# Side-chain edits in a minibinder against a Clostridium DUF3870 protein

The target is a DUF3870 domain-containing protein from Clostridium. Its site combines a helical surface of basic and hydrophobic residues with a short stretch of strand and neighbouring loops.

Target sequence: MRKNKIFISAYSKLPQGISAAEIYVEAAMSLVVDRNTGTIYDMECTLATDIAKEYIKDIVVGRNINQIDDIIQDIKDNYLGTAQRAVIAVLTNCYKRYMLVHVNFDENK

The starting binder has 75 residues and meets the target with two helices: NKEEEAETFRELADDFQIMLLRAVMRLVERILEASGLSEEEKRRVRRRARRILLSLMDVMDDAMDEVEAEMLNAQ

Structure prediction before any mutation:
């Protein structure tokens, strides 16, 4: 717990697109985040194409995980791929784990 | 419309999950405060509690994915 950079990973499996088609997209994401500031130093994800992986990485790296709503909005606006829902979910799952590590027990925020 | 409802569900469920996890760790801290345990013993309990909550988060994430999927696929 004394390292400044922490490793966080999460997973999501959601249906692709709309309708009764039960084709699922699985996304795993790993982040390296500053424990104290929330700065995202690195990201990898398991999207189907390298272009998609690099595009999400460009949106995420350098941002602050505490500003996740802004990151999500950029993904909604600019990542129009079929895995969008899964990417947002797995990023949010990473954020929830960061919040658990960073929780101040004497302040409920 | 289904997509908006699923998105709203997910946002609320994520917020509730965060609030719940914070409350549990807060309870753990209050118990430790009253316990008389050494600082090393308290650190071990906190680490164990965090591991339990991380495992619970995996289960909750899967459940939330299933609910969202059902909402998107509703027939």
């Amino acid at each position: 717990m004394r390292k400044n950079k922490i490793f966080i990973s999460a997973y999501s499996k959601l249906p692709q697109g709309i309708s009764a088609a039960e084709i699922y997209v699985e996304a795993a994401m790993s982040l390296v985040v500053d424990r104290n500031t929330g700065t995202i130093y690195d990201m990898e994800c398991t999207l189907a194409t390298d272009i998609a992986k690099e595009y999400i990485k460009d949106i995420v790296v350098g941002r602050n995980i505490n500003q996740i709503d802004d990151i999500i909005q950029d993904i909604k606006d600019n990542y129009l791929g079929t895995a969008q829902r899964a990417v947002i979910a797995v990023l949010t799952n990473c954020y929830k784990r960061y919040m658990l590590v960073h929780v101040n027990f004497d302040e409920n925020k | 419309n289904k997509e908006e409802e699923a998105e709203t569900f997910r946002e609320l469920a994520d917020d509730f999950q965060i609030m719940l996890l914070r409350a549990v760790m807060r309870l753990v801290e209050r118990i430790l405060e009253a316990s008389g345990l050494s600082e090393e013993e308290k650190r071990r309990v906190r680490r164990r509690a965090r591991r339990i909550l991380l495992s619970l988060m995996d289960v909750m994430d899967d459940a939330m994915d299933e609910v969202e999927a059902e909402m998107l696929n509703a027939q």

All structures and binding outcomes here come from computational prediction, and none is measured experimentally. Every edit is to the binder, and each mutant is built on and compared with the current lead, initially the starting design.

## Glu7 to Asp and Met25 to Leu

This mutant ranks about level with the starting design, which stays the current lead. In the first helix, Asp7 moves a salt bridge from target Lys76 to Arg85, and Leu25 rests against target Leu100 and Val103, where methionine only grazes Leu100.

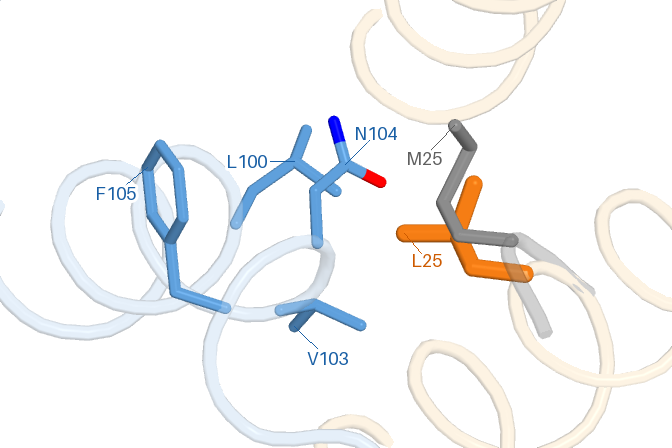
Met25 to Leu, with the old side chain gray, the new one orange, and target residues including Leu100 and Val103 blue. Each close-up shows one of several predicted models, with close polar atoms joined by dashes; some don't hold up in repeat predictions, and the text doesn't count them.

## Asp61 to Asn and Asn73 to Tyr

Predicted affinity increases, and both edits enter the current lead. In the second helix, Asn61 replaces salt bridges to target Lys96 and Arg97 with hydrogen bonds to Asn93 and Lys96. Tyr73 turns a glancing contact with target Pro15 into packing. Amides both donate and accept hydrogen bonds, and aromatic rings sit well on proline, so either edit may contribute.

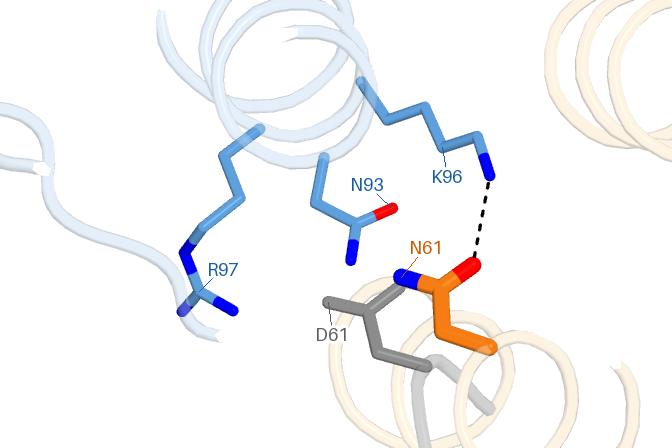
Asp61 to Asn beside target Asn93, Lys96 and Arg97.

## Glu29 to Thr and Asn61 to Gln

The pair underperforms the current lead by a wide margin in silico. Thr29 gains packing with target Phe105, while Gln61 keeps its hydrogen bond to target Asn93 but loses the one to Lys96. The extra methylene may misplace the amide.

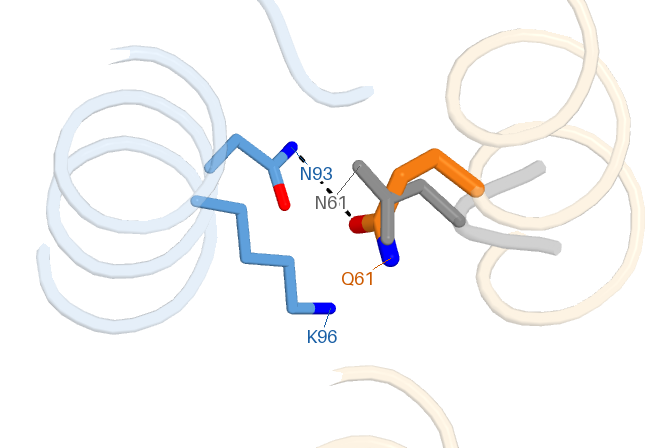
Asn61 to Gln with target Asn93 and Lys96.

## Glu7 to Arg and Arg50 to Gln

Computed binding is essentially unchanged, and neither edit is kept. Arg7 replaces a salt bridge with positive charge near target Lys76 and Arg85, perhaps offset by a hydrogen bond to target Gln84. Gln50 loses arginine's packing but retains its hydrogen bond to the target Leu100 backbone.

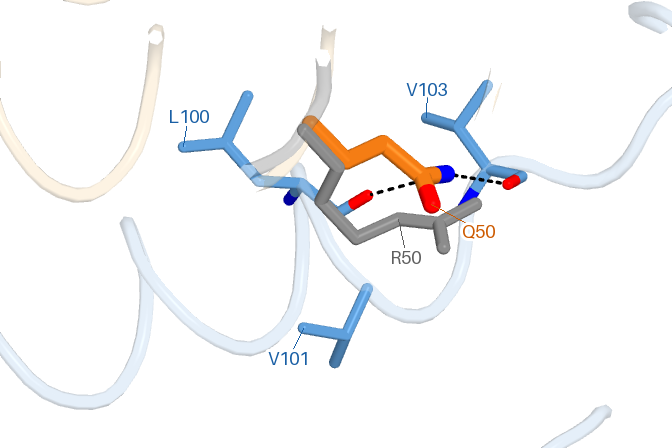
Arg50 to Gln near target Leu100 and Val101.

## Asp62 to Phe and Leu72 to Tyr

This mutant ranks worse. Binder Asp62 hydrogen-bonds to target Tyr11 and forms a salt bridge with Lys13, whereas phenylalanine can do neither and merely brushes Tyr11. Tyr72 leaves target Arg85 for Pro15 and Gln16. The lost polar contacts are a plausible cause.

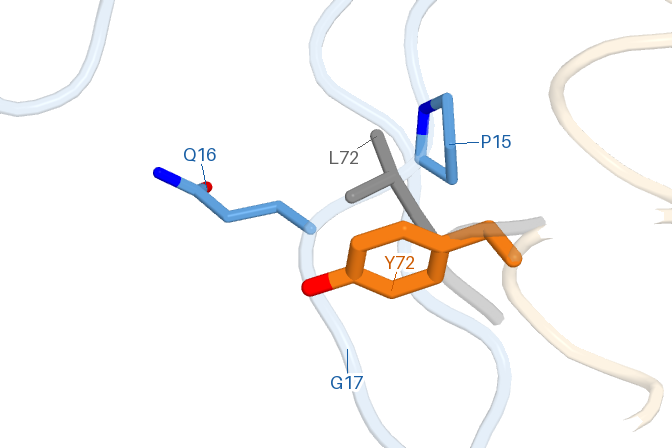
Leu72 to Tyr by target Pro15 and Gln16, with the old binder overlaid on the new pose.

## Asp58 to Arg and Asp65 to Glu

Predicted affinity decreases sharply. Reversing the charge at binder position 58 removes a salt bridge to target Arg97. Glu65 still touches target Lys13 but loses aspartate's hydrogen bonds to that residue's backbone and to Ser12. Either loss could matter.

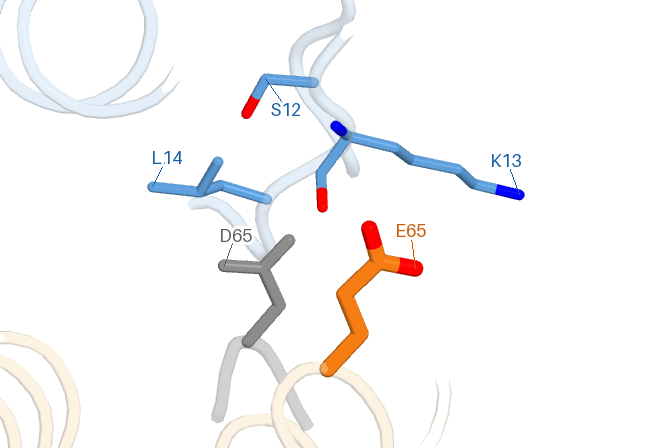
Asp65 to Glu beside target Ser12, Lys13 and Leu14.

## Met57 to Leu, Val59 to Ile, Asp62 to Glu and Asp65 to Asn

The combination comes out far behind in the prediction. Leu57 keeps contact with target Lys96 but not Arg97, and binder position 59 has no lasting contact either way. Glu62 disengages from target Tyr11 and Lys13, and Asn65 loses the hydrogen bond to target Ser12. This stretch appears sensitive even to conservative edits.

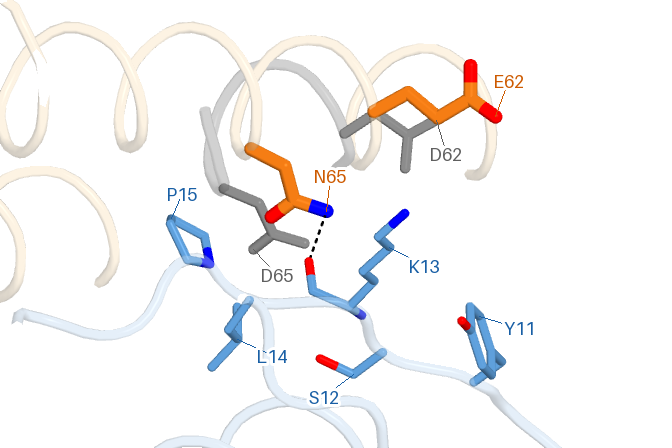
Asp65 to Asn and Asp62 to Glu along target Tyr11 through Pro15.

## Ala6 to Val and Leu54 to Phe

Computed binding goes down steeply. Val6 only skims target Arg85, and Phe54 lies against target Arg97 and Leu100 just as leucine does, so these contacts do not explain the drop. The bulkier ring may disturb the fit nearby, where binder Asn61 loses packing with target Asn93.

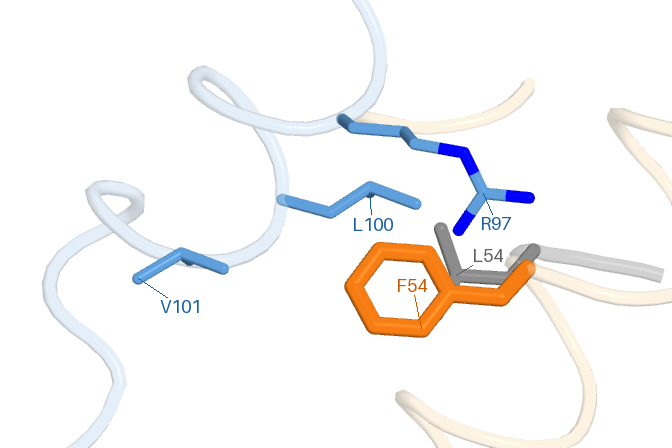
Leu54 to Phe with target Arg97, Leu100 and Val101.

## Leu21 to Phe and Arg50 to Met

This mutant ranks far worse, and its placement is too uncertain to assign contacts. In the current lead, Leu21 nestles against target Met99 and Leu100, while Arg50 contacts target Val101 and hydrogen-bonds to the Leu100 backbone. Crowding by the ring and methionine's lack of a side-chain donor are tentative explanations.

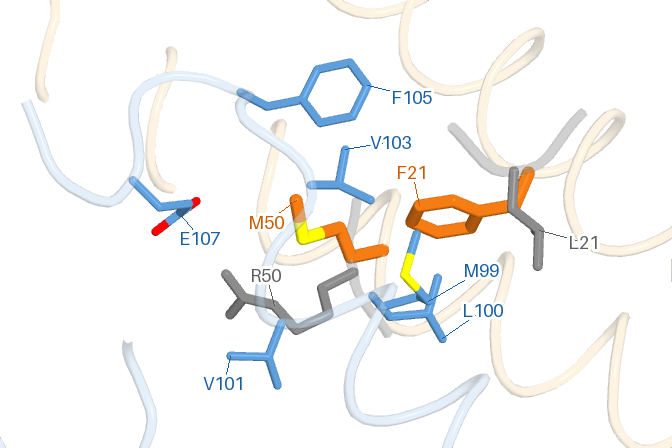
Arg50 to Met and Leu21 to Phe with target Met99, Leu100 and Val101.

## Asp14 to Glu, Arg22 to Lys, Arg50 to Gln and Leu54 to Met

The mutant outperforms the current lead in silico, and all four edits carry forward. Glu14 keeps the salt bridge to target Lys96 and shifts its packing there from Thr92. Lys22, Gln50 and Met54 retain packing with target Met99, Val101 and Leu100, respectively, although each sheds other contacts. Binder Met25 also gains contact with target Val103. The contacts offer no clear explanation, and no single edit can be credited.

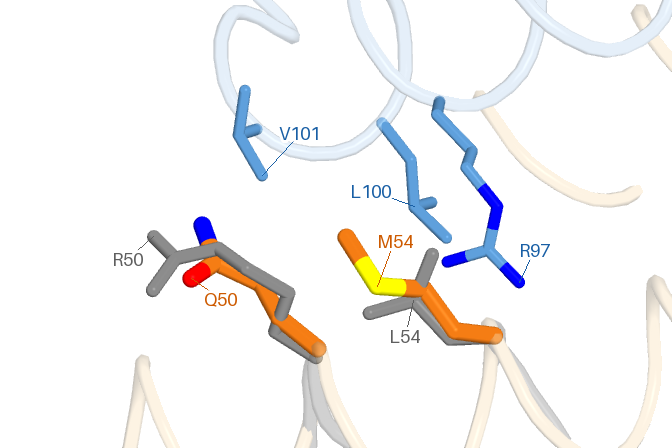
Arg50 to Gln and Leu54 to Met near target Arg97, Leu100 and Val101.

## Asp65 to Glu and Tyr73 to Asn

A large decrease in predicted affinity follows. Glu65 holds the hydrogen bond to the target Lys13 backbone but loses Ser12 and Leu14, and Asn73 gives up tyrosine's packing against target Pro15. Glutamate preserves the charge, so its length is probably what breaks the Ser12 bond.

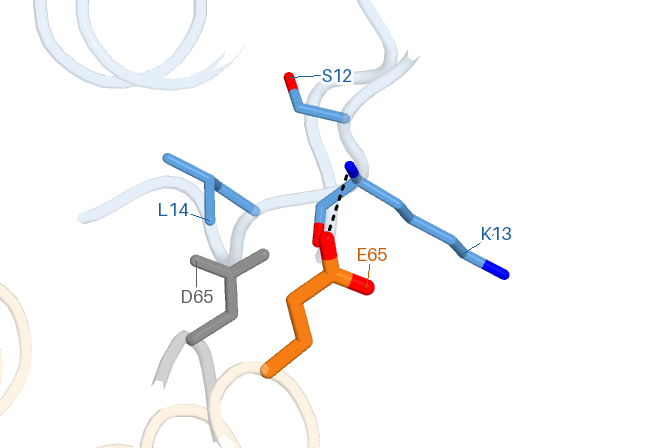
Asp65 to Glu with target Ser12, Lys13 and Leu14.

## Asn61 to Asp and Asp65 to Asn

In the prediction, this pair falls far behind. Asp61 regains a salt bridge to target Lys96 but loses Asn93. Asn65 again bonds to the target Lys13 backbone and misses Ser12, suggesting that aspartate's size is insufficient without its carboxylate.

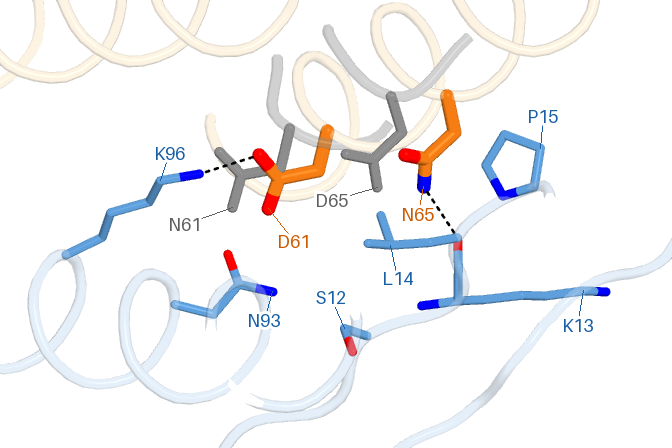
Asp65 to Asn and Asn61 to Asp with target Ser12, Lys13, Asn93 and Lys96.

## Glu29 to Leu and Glu33 to Phe

Computed binding goes up, and this mutant becomes the current lead. Binder Glu29 contacts only target Phe105, and Glu33 has no stable partner. Leu29 now spans target Val103, Asn104 and Phe105, with Phe33 also meeting Phe105. Nonpolar side chains probably cover this largely hydrophobic loop better than carboxylates do. Binder Arg46 also gains hydrogen bonds to the target backbone at Val101 and Val103.

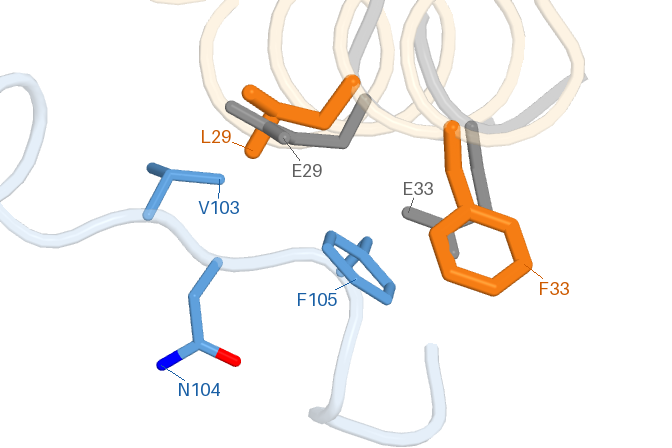
Glu29 to Leu and Glu33 to Phe beside target Val103, Asn104 and Phe105.

## Met25 to Ile and Asp62 to Pro

The mutant ranks much worse, and the binder shifts on the target. Ile25 keeps contact with target Val103, but Pro62 loses target Tyr11 and Lys13. Proline lacks both the carboxylate and a backbone amide hydrogen, so it may also distort the second helix.

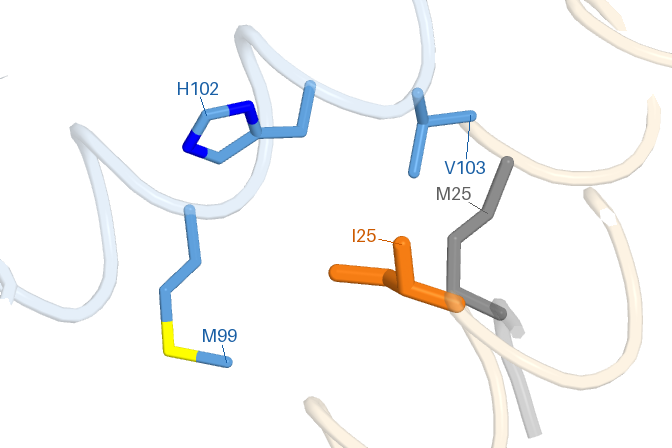
Met25 to Ile near target Met99, His102 and Val103, with the old binder overlaid on the new pose.

## Arg10 to Leu, Leu29 to Val, Phe33 to Lys and Leu53 to Val

In silico, the combination underperforms heavily. Leu10 removes a positive charge near target Lys96, and Val53 maintains contact with target Leu100. Val29 and Lys33, however, both lose the target loop around Phe105, plausibly because valine is too short and lysine too polar.

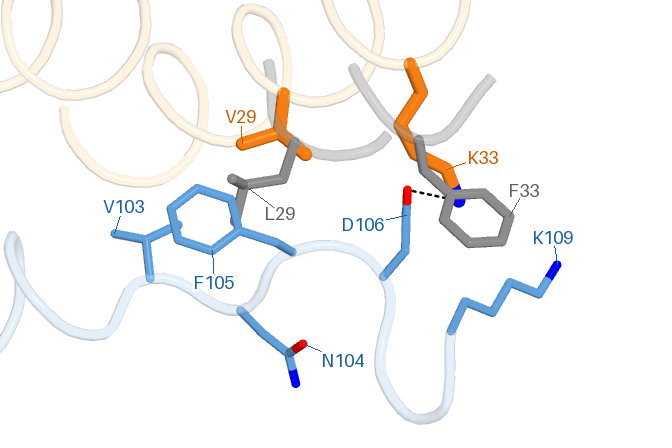
Leu29 to Val and Phe33 to Lys with target Val103, Asn104 and Phe105.

## Leu29 to Glu and Ala69 to Glu

Predicted affinity decreases. Glu69 makes fuller contact with target Pro15 than alanine does, but Glu29 keeps only target Phe105, and binder Arg46 loses its bonds to the target backbone. Since binder Phe33 remains, leucine at position 29 may make a contribution of its own.

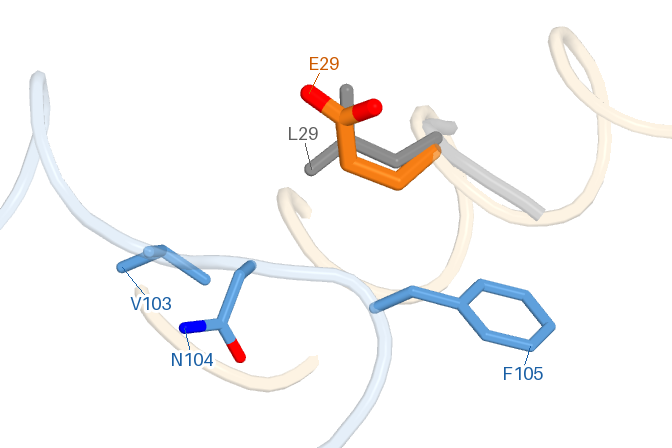
Leu29 to Glu beside target Val103, Asn104 and Phe105.

## Arg10 to Leu and Asp62 to Ser

This mutant comes out far behind in the prediction. Leu10 again removes a like charge near target Lys96 without making a lasting contact. The short, neutral Ser62 loses target Tyr11 and Lys13, and binder Asp65 loses its bond to target Ser12. That polar network is a likely cause, although both Leu10 mutants fare poorly and a role for Arg10 cannot be excluded.

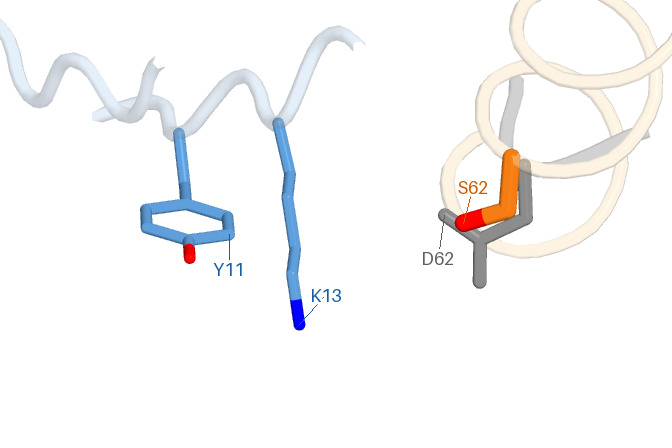
Asp62 to Ser with target Tyr11 and Lys13.

## The final design and what the predictions favor

The best design overall is the Leu29 and Phe33 mutant: NKEEEAETFRELAEDFQIMLLKAVMRLVLRILFASGLSEEEKRRVRRRAQRILMSLMDVMNDAMDEVEAEMLYAQ

It ranks far better than the start in predicted binding and carries Asp14 to Glu, Arg22 to Lys, Glu29 to Leu, Glu33 to Phe, Arg50 to Gln, Leu54 to Met, Asp61 to Asn and Asn73 to Tyr.

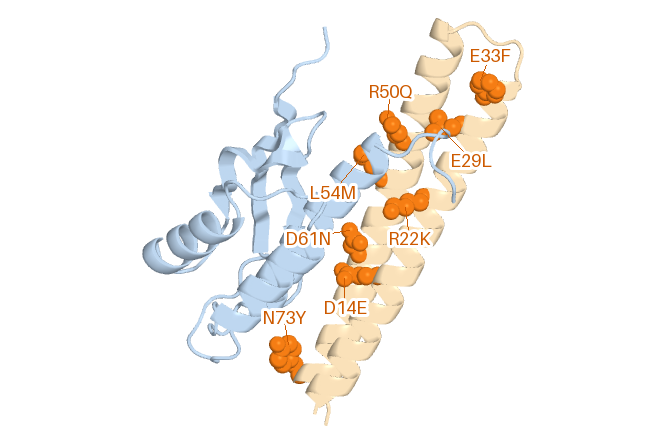
The final complex, with the target pale blue, the binder pale orange and side chains that differ from the start as orange spheres.

Every mutant combines edits, so preferences at single positions are inferences. The predictions favor short polar side chains along the binder's second helix: Asp62 for target Tyr11 and Lys13, Asp65 for target Ser12 and the Lys13 backbone, and Asn61 for target Asn93 and Lys96. Acids at binder positions 14 and 58 complement target Lys96 and Arg97.

They also favor nonpolar packing on either side, with binder Leu29 and Phe33 on the target's Phe105 loop, Tyr73 on target Pro15, and leucine or methionine at binder positions 53 and 54 against target Leu100. Binder position 7 appears tolerant, and position 50 accepts arginine or glutamine. The predictions argue against replacing binder Asp62 or Asp65, even conservatively, and against glutamine at 61, positive charge at 58, phenylalanine at 21 or 54, and short or charged side chains at 29 and 33.